Mutating a nanobody against a bacterial FHA domain

The target was a bacterial protein containing a forkhead-associated (FHA) domain. The site was a surface of strands and loops, where aromatic side chains lay among serines and aspartates.

The target sequence was: MHAVLVIERGSSAGKQFSLSDEQSNIGRWDAEGGVFPDVDLDSDDPEAKVSRRHARISRRDGQYAIEDLGSTNGTFVNRGRRLAPGNSQPLQDGDEIIVGKTFLRFRVAK

The binder was a nanobody, which began as: EVQLLESGGGEVQPGGSLRLSCAASGFTISDYNMSWYRQAPGKQREWVSIIGPTGRTAYAESVKGRFTISRDNAKNTLYLQMSSLRAEDTAVYYCARLRSSFGGPRQPSAAAYWGQGTLVTVKP

Predicted structure:
Amino acid sequence: MHAVLVIERGSSAGKQFSLSDEQSNIGRWDAEGGVFPDVDLDSDDPEAKVSRRHARISRRDGQYAIEDLGSTNGTFVNRGRRLAPGNSQPLQDGDEIIVGKTFLRFRVAK
Amino acid sequence: EVQLLESGGGEVQPGGSLRLSCAASGFTISDYNMSWYRQAPGKQREWVSIIGPTGRTAYAESVKGRFTISRDNAKNTLYLQMSSLRAEDTAVYYCARLRSSFGGPRQPSAAAYWGQGTLVTVKP
Repeated sequence: MHAVLVIERGSSAGKQFSLSDEQSNIGRWDAEGGVFPDVDLDSDDPEAKVSRRHARISRRDGQYAIEDLGSTNGTFVNRGRRLAPGNSQPLQDGDEIIVGKTFLRFRVAK
Repeated sequence: EVQLLESGGGEVQPGGSLRLSCAASGFTISDYNMSWYRQAPGKQREWVSIIGPTGRTAYAESVKGRFTISRDNAKNTLYLQMSSLRAEDTAVYYCARLRSSFGGPRQPSAAAYWGQGTLVTVKP
């Protein structure tokens, strides 16, 4: 584990997802459609605002970036503009990430 | 170093049950999608089941309702509980750690690491 995402709001607040690979896919599991994201928000997204293939966090040389994968409801970092699909944006320790209606805190592990 | 070690294979009568284990070292199994695959003699390796980091599971249609994937995070061990075993379940069973992918586990190329396998034989 080199980083963690922590849900910050709602009934799932405090729930953590370990980021352990060079890429981590965020979305909702869909076994019929063959979609199995590393960060599976299906149980934490009761309004279904997270896409099956929503976003991806990449790690290269200790640097992090996030990109939106064509999500329906968008990906936002620190309440900024909706990320344009396919464009990577730098991600720093302590950043807030919003995917759909799910609020996540990004923490780099020591 | 990533290592996966399967155990629990053996001979069993039709309709019987068997529990396979996969001891993992060098990583935390709850951080990854983990799967079981199997390969019958003369056949291609095929996907059996997957468990995700949050504990969500999925199964190949041929085993749904008969097999249960699970894990023990404290022991860093993956399990496959097999019941209602049939002759067509005879195979070498492999534990796998999957790479991050949207393509799913059905292709063996989805696996980044494999165990050495454990043989399950369902007697005639």

Residues were numbered sequentially along each chain, without an antibody scheme. Every structure and every effect on binding was a computed prediction, not a measurement.

At the outset, the binder's CDR1 loop lay against target S18, S20 and F36. CDR2 met target F17, W29, F36, D40 and D42, while CDR3 set F102 among target N25, V35, R53 and L69. Each step mutated the current lead, and only improvements were carried forward.

The first step, R56F in CDR2, gave a far poorer predicted binder. The arginine had rested against target W29 and formed salt bridges with D40 and D42. With phenylalanine, the nanobody could not be placed reliably, perhaps because a nonpolar ring offered those carboxylates nothing.

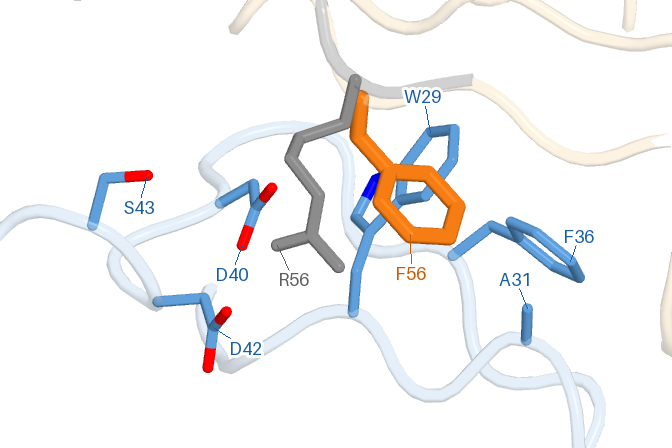
R56F laid onto the earlier pose near target W29, D40 and D42, with the old side chain gray, the new one orange and target residues blue. The close-ups each come from a single predicted structure, whose polar contacts are dashed; the text counts only contacts that most of the models share.

Next, S101G in CDR3 was predicted to be harmless, though no gain, so serine stayed. It had only grazed target N25 and F36, and glycine grazed these and D38. The neighbouring binder residue, S100, lost its hydrogen bond to target N25 at no evident net cost.

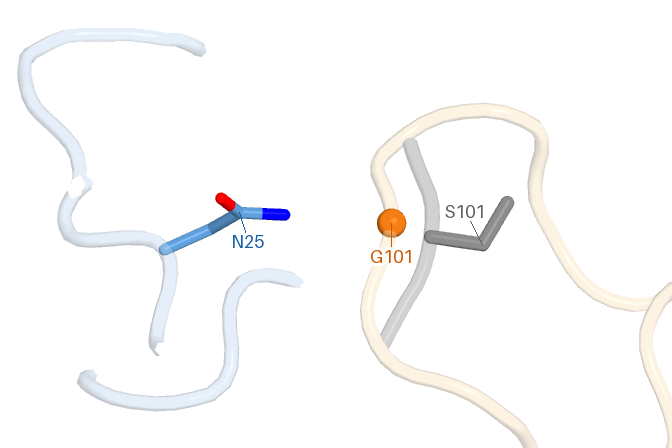
S101G beside target N25.

S101Q left predicted binding about where it was. The longer glutamine merely brushed target N25, which suggested that this side chain contributed little to the interface.

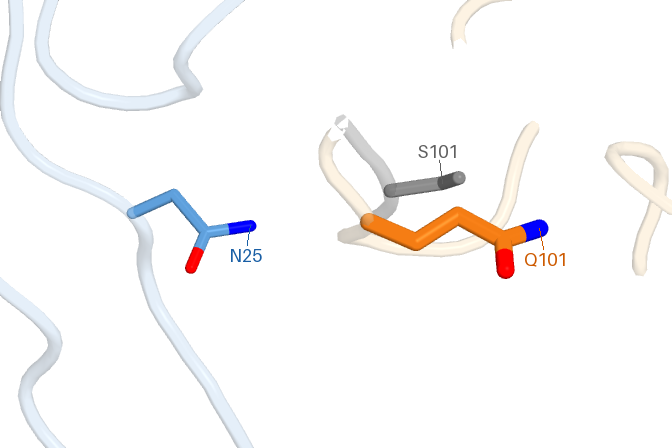
S101Q beside target N25.

In CDR1, D31E made a better predicted binder and became the current lead. Aspartate had touched and hydrogen-bonded to target S18 and S20. Glutamate stayed against both and kept the bond to S20, but traded the bond to S18 for one to the backbone of target M1, which it also lay against. The charge was unchanged, so the gain probably came from the reach of an extra methylene.

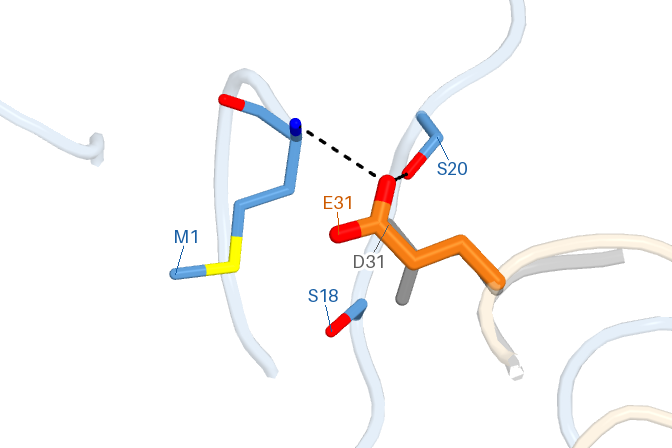
D31E with target M1, S18 and S20.

T54D, in CDR2, was predicted to be harmful. Threonine had leaned on target F17, whereas aspartate lost that contact and put a negative charge near target D40. Lost packing and repulsion could both have contributed.

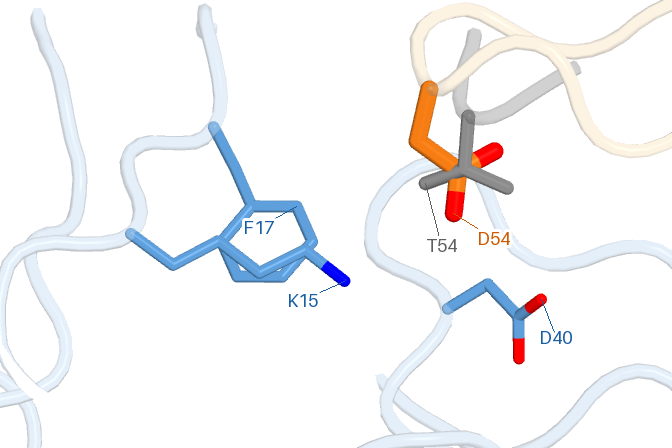
T54D with target K15, F17 and D40.

R56V was predicted to be very harmful, and no dependable binding pose emerged. Short and nonpolar, valine presumably could neither stretch along target W29 as arginine had nor pair with D40 and D42.

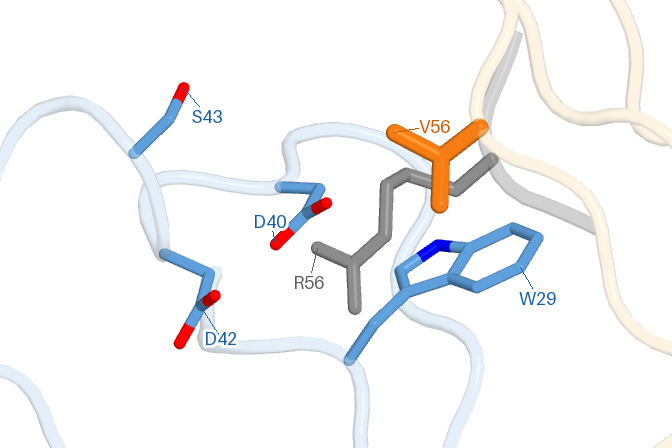
R56V with target W29, D40 and D42.

The CDR2 mutation I50P produced a much poorer predicted binder. Proline still touched target W29 and F36, as isoleucine had, although binder A58 slipped away from F36. The contacts hardly explained so large a drop. Proline lacks a backbone amide hydrogen and may have disturbed the strand supporting the loop.

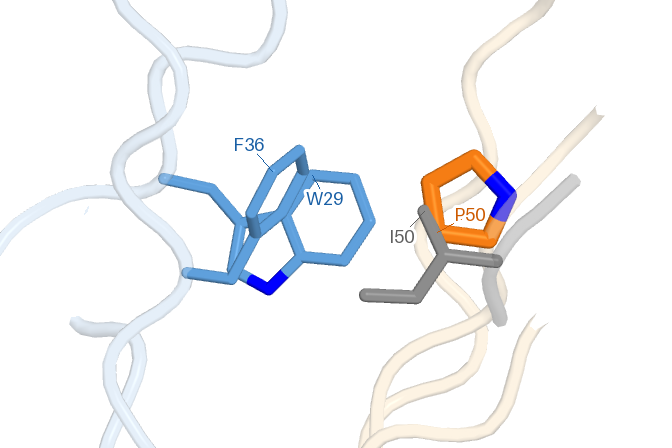
I50P with target W29 and F36.

Back in CDR1, Y32S gave a poorer predicted binder. Tyrosine had lain against target S20 and hydrogen-bonded to its backbone, while serine, probably too short, held no lasting contact. A new backbone hydrogen bond between binder G104 and target G34 did not make up the difference.

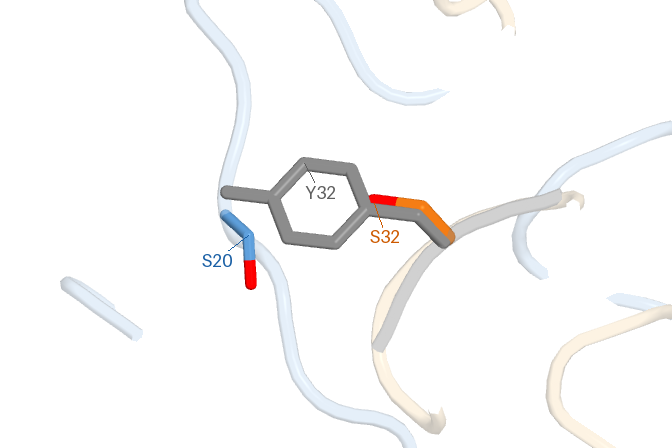
Y32S beside target S20.

One position along, N33Q was predicted to be helpful and joined E31 in the current lead. Asparagine had hydrogen-bonded to the backbone of target F36, and glutamine bonded to that of P37 as well. Binder F102 also gained a backbone-to-backbone bond with target F36. The longer amide seemed to suit this stretch of main chain, outweighing the packing lost between binder E31 and target S20 and between binder A58 and target F36.

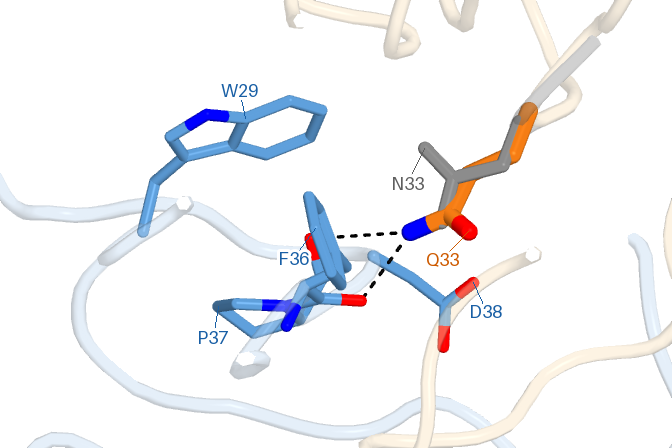
N33Q with target W29, F36, P37 and D38.

With R56Y, the design was a far poorer predicted binder. Arginine's contacts with target W29, D40 and D42 gave way to an unsettled pose. Even with a hydroxyl at its tip, a bulky neutral ring apparently did not suit this acidic patch.

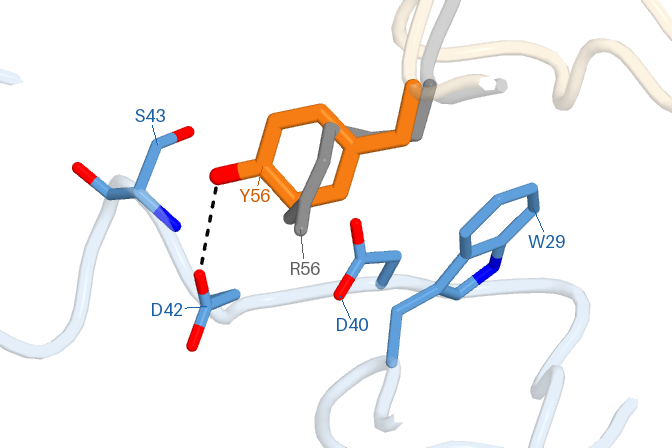
R56Y with target W29, D40 and D42.

T57M in CDR2 was predicted to be neutral and was not kept. Both threonine and methionine only skimmed target W29, so the added hydrophobic length seemed to find no use.

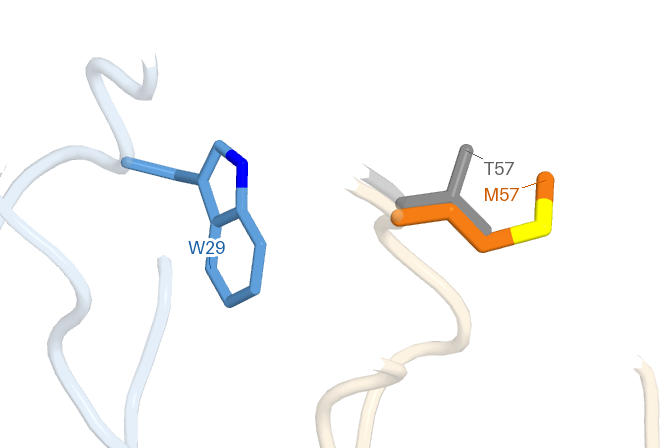
T57M beside target W29.

Y32T was predicted to be harmful. Where the tyrosine ring had rested on target S20, threonine scarcely reached it, again suggesting that a small hydroxyl-bearing side chain could not fill the space.

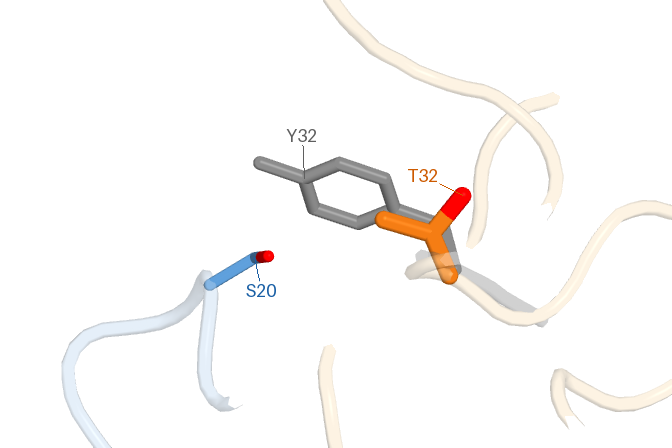
Y32T beside target S20.

A58L, in CDR2, yielded a poorer predicted binder. Alanine had sat at the fringe of target W29, A31 and F36. Leucine pressed against A31 and F36, and binder E31 regained its packing with target S20, but binder I50 lost its hold on target F36. The extra bulk may have displaced a more useful contact than it made.

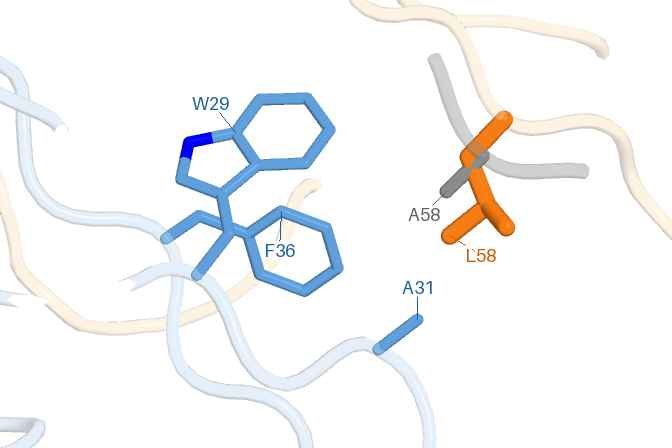
A58L with target W29, A31 and F36.

In the same loop, G52P was predicted to be very harmful. Proline made fuller contact with target W29 than glycine had, while binder E31 lost its packing against target S18. These changes did not readily account for the size of the loss. The loop may have needed glycine's small size or backbone freedom.

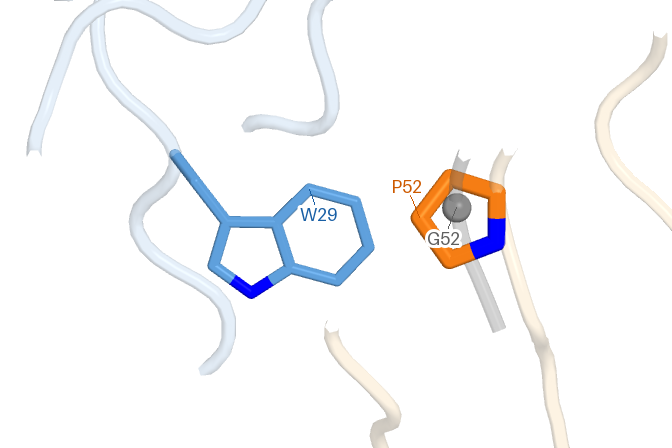
G52P beside target W29.

R56H was predicted to be harmless, with no advantage, so arginine remained. Histidine gave up the salt bridges but lay against target W29, D40 and D42 and hydrogen-bonded to D40 and S43. Nearby, binder T54 gained contact with target D40, binder A58 with target F36, and the backbone of binder T57 bonded to target W29. Set beside phenylalanine, valine and tyrosine, this suggested that the patch favored nitrogen hydrogen-bond donors, with a salt bridge being optional.

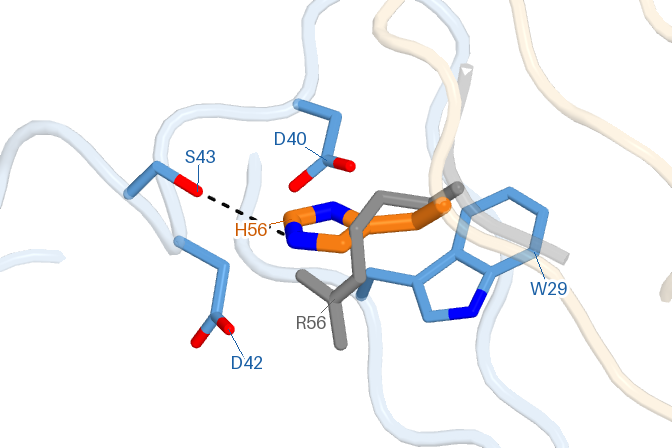
R56H with target W29, D40, D42 and S43.

T54R made a poorer predicted binder. Arginine kept threonine's contact with target F17 and added a hydrogen bond to the backbone of D40 and a salt bridge with D44. However, it also came close to the positive charge of target K15. That repulsion, or the cost of ordering a long side chain, may have outweighed the additions.

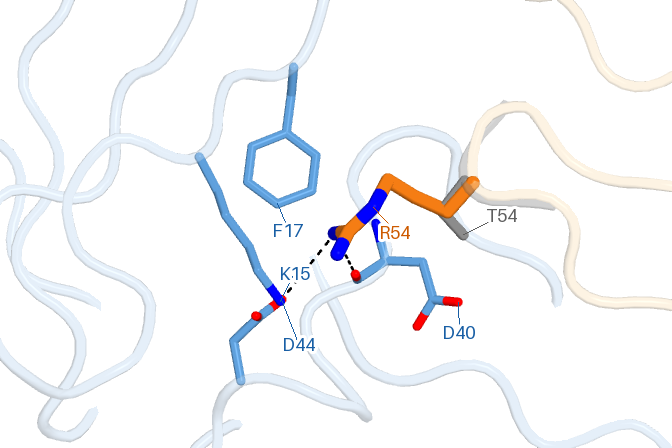
T54R with target K15, F17, D40 and D44.

Y32Q was predicted to be harmful. Glutamine, though longer than serine or threonine, made only glancing contact with target S20. Together, these replacements pointed to the broad tyrosine ring as the useful feature.

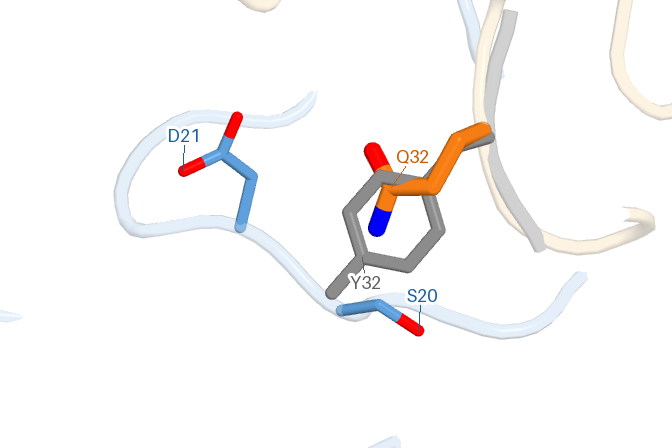
Y32Q with target S20 and D21.

P53Q, in CDR2, gave a better predicted binder and was carried into the current lead. Proline had made only faint contact with target D38. Glutamine settled against target S18 and hydrogen-bonded to its backbone, plausibly turning a nearly idle position into an anchor on that strand.

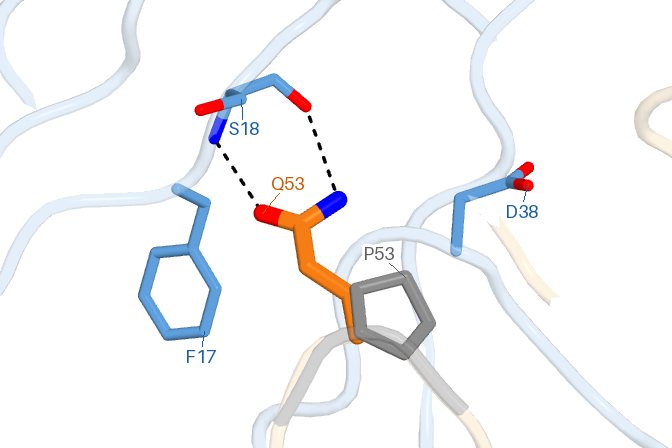
P53Q with target F17, S18 and D38.

T54R, tried now beside Q53, was predicted to be harmless but no improvement, so threonine stayed. Arginine retained the contact with target F17 and bridged to D44, and this time it lay against K15 despite their like charges. Binder Q33 gained a hydrogen bond to target W29 and contact with D38, but lost its bond to P37. The cost of this mutation thus appeared to depend on its neighbour.

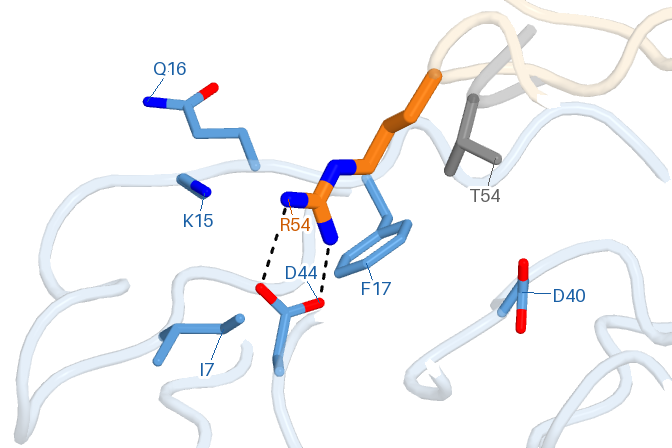
T54R with target K15, Q16, F17, D40 and D44.

The best design overall carried D31E, N33Q and P53Q. It was a far better predicted binder than the starting nanobody, and its interface was modelled with confidence.

Its sequence was: EVQLLESGGGEVQPGGSLRLSCAASGFTISEYQMSWYRQAPGKQREWVSIIGQTGRTAYAESVKGRFTISRDNAKNTLYLQMSSLRAEDTAVYYCARLRSSFGGPRQPSAAAYWGQGTLVTVKP

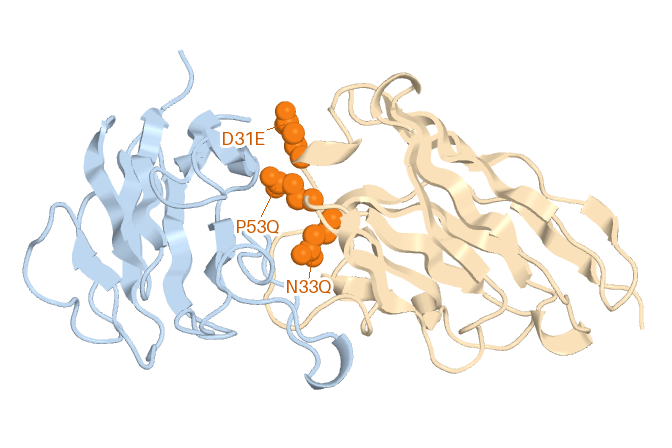
The final complex, with the target pale blue, the binder pale orange and the side chains from D31E, N33Q and P53Q as orange spheres.

What, then, did this target want from a binder? The predictions favored polar side chains long enough to reach its backbone: binder E31 at target M1, Q33 at target F36 and P37, and Q53 at target S18. They favored tyrosine at binder position 32 against target S20, isoleucine at 50 against target W29 and F36, and arginine or histidine at 56, between target W29 and the acidic patch. In CDR3, S100 hydrogen-bonded to target Q23, N25 and D38, F102 nestled among target residues including I26, V35 and L69, and P105 rested on target F36, though none of these binder positions was tested by mutation.

Binder positions 57 and 101 tolerated the changes tried without benefiting. The predictions argued against proline at 50 or 52, phenylalanine, tyrosine or valine at 56, smaller polar residues at 32, and leucine's bulk at 58. At 54, which lay near target charges of both signs, they favored keeping the neutral threonine, since aspartate was predicted to be harmful and arginine at best harmless.